Biochemist: The target is a HicA family addiction module toxin from Microbacteriaceae: MVKEVKQREVERVLAAEGWILARTKGGHNVWKSPDGESLAIPTHGTVSPGVVRQVLKRVPGAPERWR

The starting antibody Fv, numbered sequentially along each chain, is: VH: EVQLVESGGGLVQPGGSLRLSCAASGFNLRIYKMNWVRQAPGKGLEWVGEIARKDGEVTTHYAESVKGRFTISRDDSKNSLYLQMNSLKTEDTAVYYCARLLPPGIRPENLPQYREPWGQGTTVTVSS VL: DIVMTQTPLSLSVTPGQPASISCKSSQSLVDSDGDTALNWVLQKPGQSPQRLIYEVSNRDSGVPDRFSGSGSGTDFTLKISRVEAEDVGVYYCMQNVKLPTFGQGTKLEIK

The two are predicted to dock like this:
Amino acid sequence: MVKEVKQREVERVLAAEGWILARTKGGHNVWKSPDGESLAIPTHGTVSPGVVRQVLKRVPGAPERWR
Amino acid sequence: EVQLVESGGGLVQPGGSLRLSCAASGFNLRIYKMNWVRQAPGKGLEWVGEIARKDGEVTTHYAESVKGRFTISRDDSKNSLYLQMNSLKTEDTAVYYCARLLPPGIRPENLPQYREPWGQGTTVTVSS
Amino acid sequence: DIVMTQTPLSLSVTPGQPASISCKSSQSLVDSDGDTALNWVLQKPGQSPQRLIYEVSNRDSGVPDRFSGSGSGTDFTLKISRVEAEDVGVYYCMQNVKLPTFGQGTKLEIK
């Protein structure tokens, strides 16, 4: 069962997997993959399970403990 | 430093096959969209195909002129990109480049991960 | 496929004079995030292509400021304010909004 994760931890994983912070907009950090996919990560402390599932789907290197 | 080096070009008869290789150094090839681009003698640049990821899965796309005949693959353990070319035609004669072409919205800050390297090219000649 | 049309296809310029290259696309090059994926690529004689300008107007590292890009939507321009001998080569516009396509190229020569 996927649980919420701290914003900083999610973004550290994205950076380690080659995603690039493209802009900050509307309370979100918009990250781009080197393949051109986008993810919007909330800037207010924690990331909902729904968004964490998107990270797990698109980022093979995401920690197994998030599942 | 970010580098790409192609190899495997040569002379081949129509209907034949060749496999091109592209060795990457200075970056992890698996996390980037990678492209093959070719240039026929005296002509301009023509995109051939890409290998990328979508929703965690490896995807490939090809120009209509090569679809069904060319296959792009990569080997993460060797940090290498490949182009398998089958059923070659005389119009496939070209210099073949591998290239990292970054999607829009990535803002280069003069850092290696924002560069768009091209290899030196490898020549394929398809002739009777 | 997005068609990229360059004019002129050949350009002969006296050193020190300006040069201008036009690129028109068959569709808008603005992506869903609002970024414009129009790049300029230079291939000098005997060399591999190299990116010169990305996202319309941004010079890559090491590109002299005499090069400038402008435009929006479907109409784009590369300008060289004062052409030098090392600027010879073939200039391509290229889009990466969808599957990449290149213009026909503009060959720049010194007369």

Structural biologist: Every structure and effect on binding here is a computed prediction, not a measurement.

Biochemist: What does heavy D55→N + heavy P108→Y + light N58→K do?

Structural biologist: It is predicted to be tolerated, with no real change, so the starting design remains our template. Heavy N55 keeps a backbone hydrogen bond to target E37 and removes the like-charge pairing there, but loses packing on target K57 and a salt bridge with target R58. Those effects may cancel. The other two positions make no consistent contact, before or after.

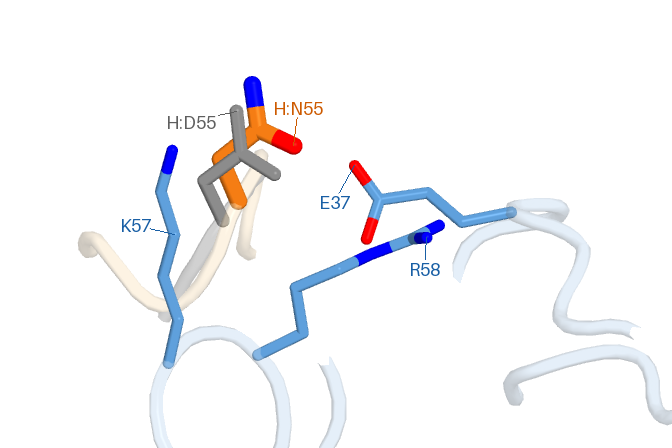
Heavy D55→N near target E37, K57 and R58, with the old side chain gray, the new one orange and target residues blue. These views use one predicted model apiece and draw its polar contacts as dashes; only those that persist from model to model count as bonds in the text.

Biochemist: And light D33→G?

Structural biologist: That is expected to hurt. The aspartate forms a salt bridge with target K32 and a hydrogen bond to target S38. The variant cannot be placed reliably, but glycine presumably leaves nothing to reach that strand.

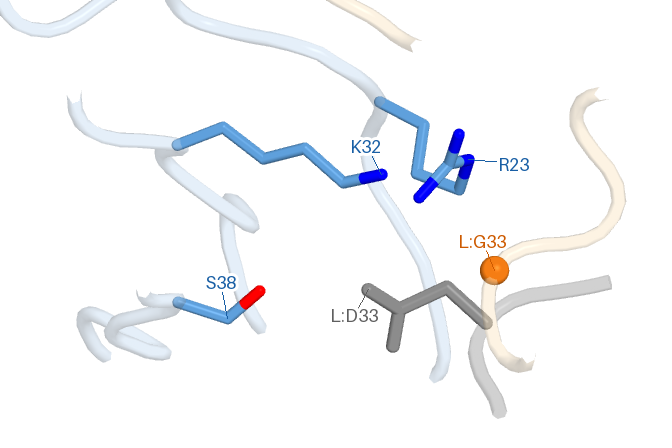
Light D33→G beside target R23, K32 and S38.

Biochemist: How about heavy E109→P?

Structural biologist: Proline is predicted to be neutral, and the template stays. Neither residue steadily touches the target. Elsewhere, heavy I31 gains packing on target E17 and heavy R107 loses its like-charge approach to target R23, without evident benefit.

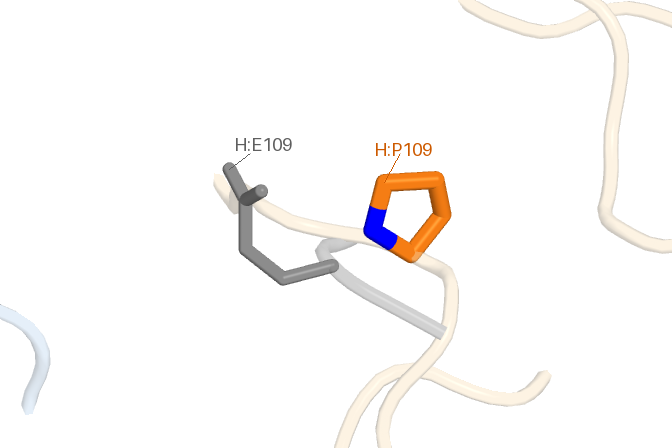
Heavy E109→P, with the old binder laid onto the new pose and no target residue close enough to draw.

Biochemist: What happens with heavy I31→L + heavy K54→D + heavy I106→S?

Structural biologist: Together they are predicted to be severely damaging, and the pose becomes uncertain. Serine may forfeit the packing of heavy I106 against target I20 and K32. Heavy K54 only grazes target E37, but an aspartate could repel it, while heavy I31 has little contact to lose. No single mutation can be blamed.

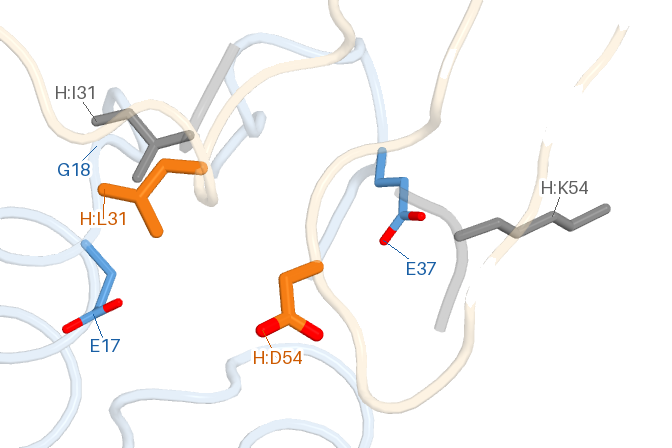
Heavy I31→L + heavy K54→D near target E17, G18 and E37.

Biochemist: And heavy D55→W + heavy G105→S + heavy Y114→F?

Structural biologist: This set is predicted to destabilize the complex. Tryptophan cannot keep the salt bridge to target R58, serine adds a side chain near target A22 and K32, and the ring resting on target I20 loses its hydroxyl. Without a dependable pose, I cannot say which matters.

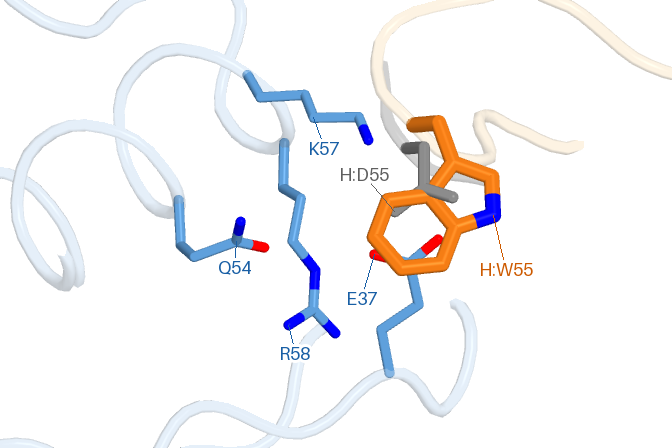
Heavy D55→W among target E37, Q54, K57 and R58.

Biochemist: What about heavy I31→N + heavy G105→L + heavy Y114→W?

Structural biologist: It too is expected to hurt. Heavy I31 merely skirts the target, whereas the other mutations add bulk beside target A22, K32 and I20. Crowding is plausible, though the new contacts are unresolved.

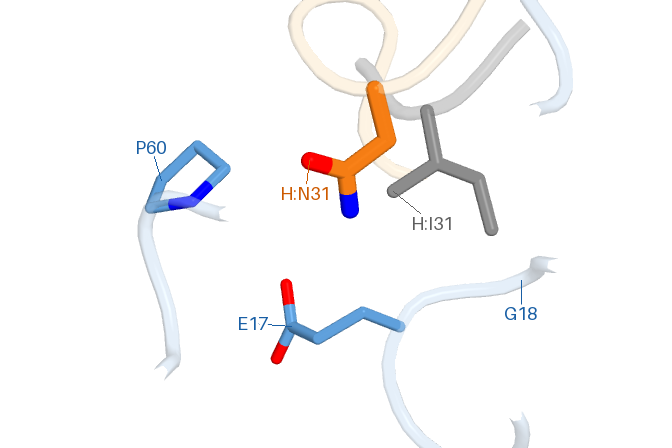
Heavy I31→N near target E17, G18 and P60.

Biochemist: How does heavy D55→T + heavy Y114→M + light D33→N fare?

Structural biologist: It is predicted to destabilize the complex greatly. It removes the charges that pair with target R58 and K32, along with the aromatic ring on target I20. The losses may add up, but no clear arrangement emerges to confirm that.

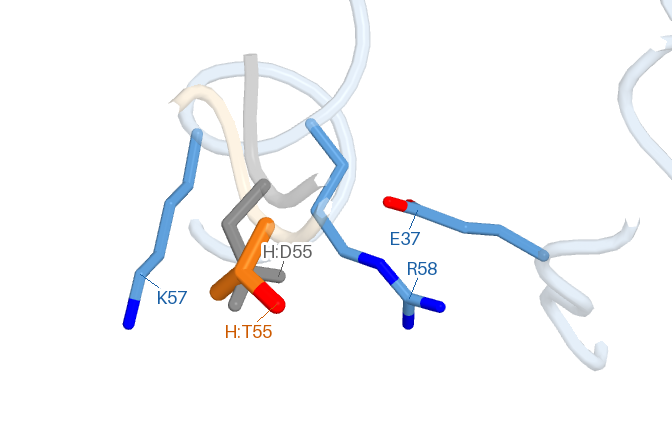
Heavy D55→T beside target E37, K57 and R58.

Biochemist: And heavy R53→T alone?

Structural biologist: Threonine is predicted to be damaging. The arginine makes a backbone hydrogen bond to target D35. The variant's placement is uncertain, but a short, polar, branched side chain may sit poorly against that target loop.

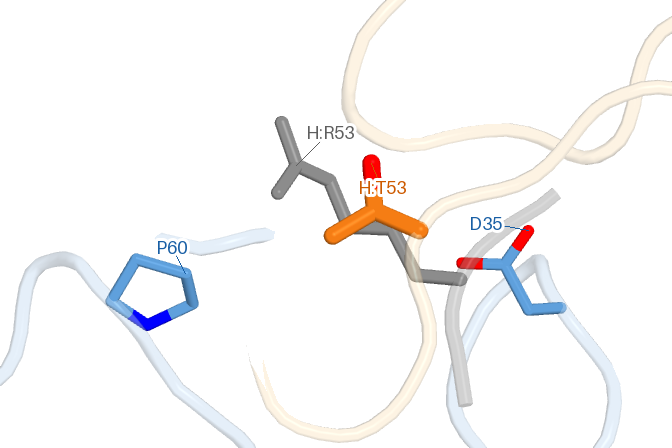
Heavy R53→T near target D35 and P60, with the variant laid onto the template's pose.

Biochemist: What does heavy I31→Q + heavy R53→L + light D33→Q give?

Structural biologist: It is predicted to be advantageous and becomes the template. Heavy Q31 packs against target G18 and I20, where isoleucine had only glancing contacts. Heavy L53 rests on target P34, a natural partner for a nonpolar side chain, and bonds backbone to backbone with target D35. Light Q33 trades the salt bridge with target K32 for a backbone hydrogen bond to target K25 and packing on target V30 and S38.

The pose also shifts: heavy Y32 moves from target P34 to I20, heavy K33 switches its backbone bond from target D35 to P34, and heavy D55 loses its bond to target E37. The credit belongs to the whole set.

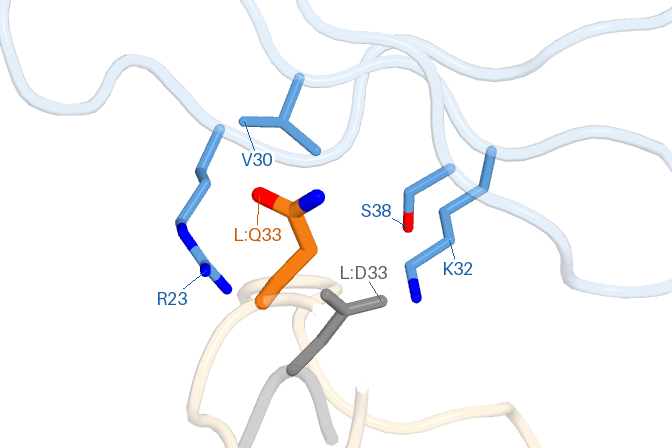
Light D33→Q among target R23, V30, K32 and S38.

Biochemist: From there, what about heavy L53→S + heavy E116→M + light Q33→D?

Structural biologist: That is expected to hurt badly, leaving no trustworthy pose. Serine probably gives up leucine's packing on target P34, and the restored aspartate may be too short for glutamine's contacts in the shifted arrangement. Heavy E116 has no lasting contact that would explain an effect.

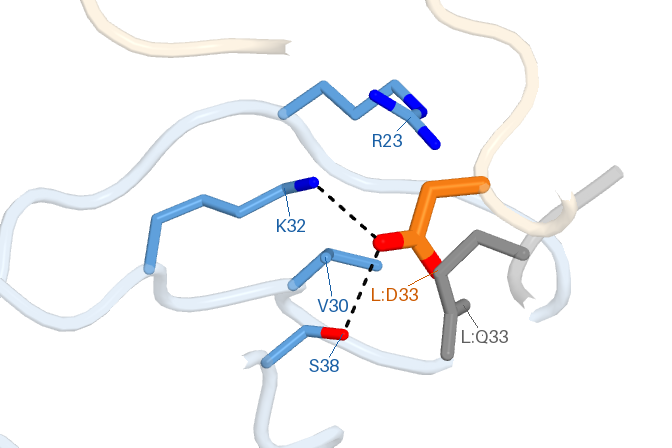
Light Q33→D among target R23, V30, K32 and S38.

Biochemist: And heavy R107→G?

Structural biologist: Glycine is predicted to destabilize the complex. The arginine lies against target R23, and its backbone bonds to that of target A22. Glycine could in principle keep that bond, so extra loop flexibility may be the cost, although the new geometry is unclear.

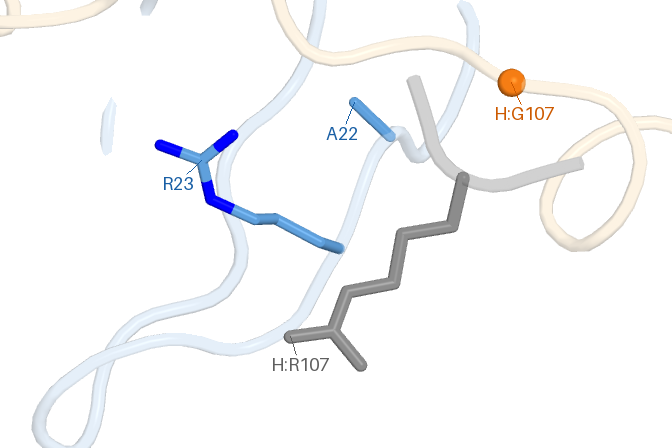
Heavy R107→G beside target A22 and R23, with the variant laid onto the template's pose.

Biochemist: What comes of heavy G105→Q?

Structural biologist: On its own, it is predicted to be highly damaging. The glycine only brushes target A22 and R23, so lost contacts don't explain this, and the variant has no reliable pose. Perhaps a side chain lacks room, or the loop needs a backbone shape that favors glycine.

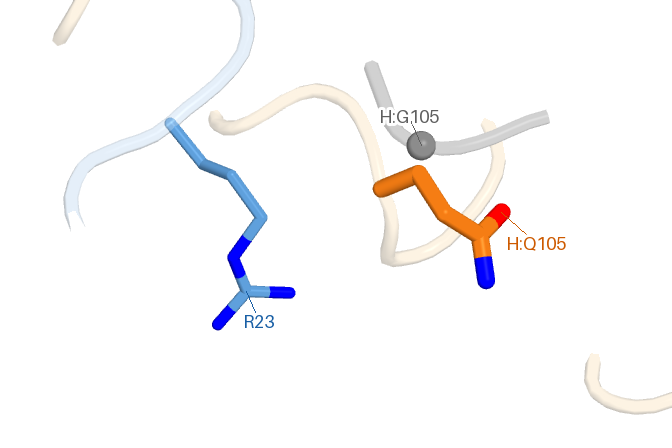
Heavy G105→Q beside target R23.

Biochemist: And heavy L53→T + heavy P104→M + heavy G105→D?

Structural biologist: These are expected to hurt severely. They replace the leucine on target P34, a proline with a backbone hydrogen bond to target K32, and that same glycine. I cannot resolve the new contacts, but changing a proline-glycine pair could reshape the loop.

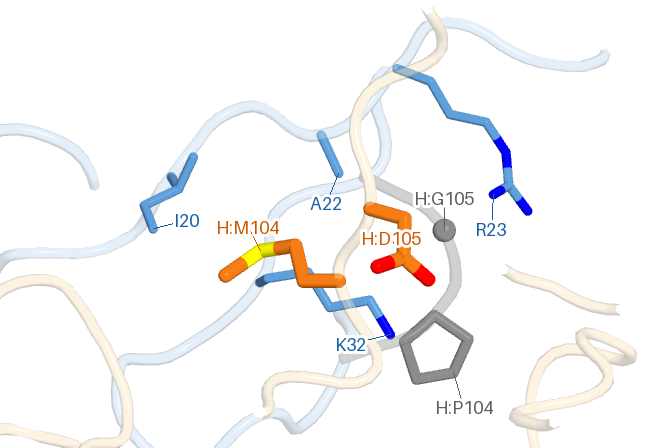
Heavy P104→M + heavy G105→D near target I20, A22, R23 and K32, with the variant laid onto the template's pose.

Biochemist: How about heavy D55→R?

Structural biologist: Arginine is predicted to stabilize the complex, and it joins the template. In the shifted pose, the aspartate only packs against target R58 and P60. Arginine still leans on target R58 and adds a salt bridge with target E37, which apparently outweighs bringing two positive charges together. Heavy Q31 meanwhile loses its packing on target I20.

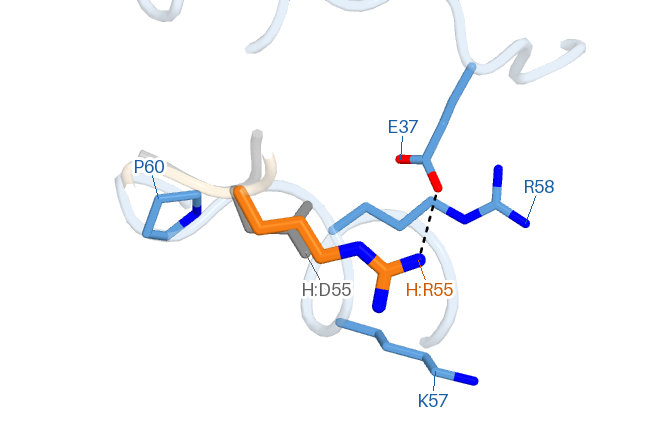
Heavy D55→R among target E37, K57, R58 and P60.

Biochemist: What about light D31→G + light Q33→Y + light D35→A?

Structural biologist: This variant is predicted to be very damaging and cannot be positioned with confidence. Alanine removes the salt bridge to target R23, and tyrosine may be too bulky where glutamine meets target K25 and S38. Light D31 hardly reaches target K32, though glycine could loosen its loop.

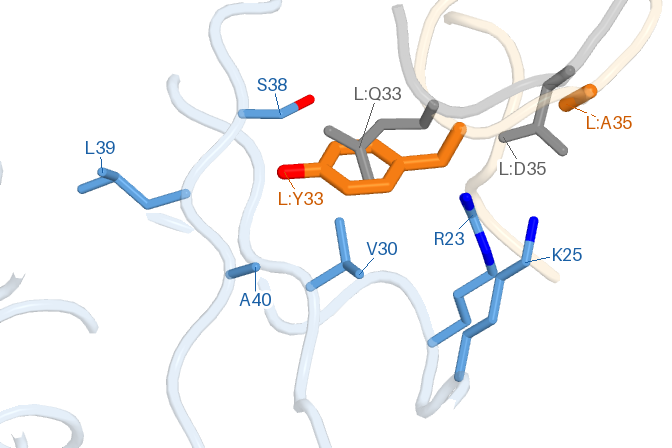
Light Q33→Y + light D35→A near target R23, K25, V30 and S38.

Biochemist: And heavy K33→R + heavy K54→H + heavy R107→S?

Structural biologist: The combination is expected to help and is carried forward. Heavy R33 keeps lysine's contacts with target P34 and D35 and adds a hydrogen bond to the latter's backbone. Heavy H54 exchanges salt bridges with target D35 and E37 for a hydrogen bond to that aspartate. Heavy S107 loses the packing on target R23 but keeps the backbone bond to target A22, while light Q33 loses its bond to target K25. A closer fit around target D35 may explain the gain, but no mutation is isolated.

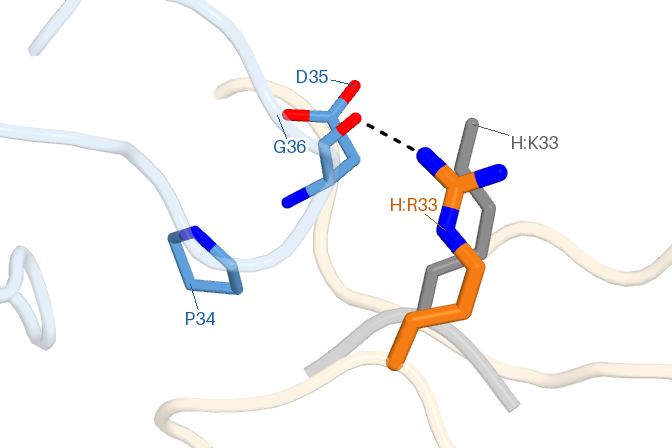
Heavy K33→R beside target P34, D35 and G36.

Biochemist: Which design comes out best overall?

Structural biologist: That one, combining heavy I31→Q + K33→R + R53→L + K54→H + D55→R + R107→S with light D33→Q. Relative to the start, these mutations are predicted to stabilize the complex greatly, though confidence in the interface is moderate. Its sequence is: VH: EVQLVESGGGLVQPGGSLRLSCAASGFNLRQYRMNWVRQAPGKGLEWVGEIALHRGEVTTHYAESVKGRFTISRDDSKNSLYLQMNSLKTEDTAVYYCARLLPPGISPENLPQYREPWGQGTTVTVSS VL: DIVMTQTPLSLSVTPGQPASISCKSSQSLVDSQGDTALNWVLQKPGQSPQRLIYEVSNRDSGVPDRFSGSGSGTDFTLKISRVEAEDVGVYYCMQNVKLPTFGQGTKLEIK

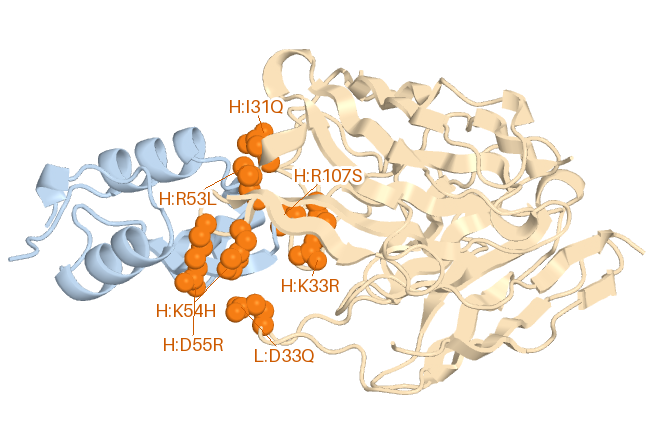
The whole final complex, with the target pale blue, the binder pale orange and side chains that differ from the start as orange spheres.

Biochemist: So what does this target want from a binder?

Structural biologist: The predictions favor surrounding the target loop from P34 to E37, with a nonpolar leucine at heavy 53, hydrogen-bonding side chains at heavy 33 and 54, and arginine at heavy 55. Only that arginine shows its benefit alone.

Along the target stretch from G18 to R23, they favor packing by heavy Q31, Y32 and I106, hydrogen bonds from heavy S107 and N110 to the backbone of target A22, and an acid at light 35 facing target R23. Light 33 seems to need a side chain that reaches target S38, with glutamine suiting the shifted pose.

They argue for keeping heavy G105, since every variant replacing it fares worse, and for avoiding threonine at heavy 53 and glycine at heavy 107 or light 33. Replacing heavy Y114 also looks unfavorable, though that evidence comes only from combined mutations.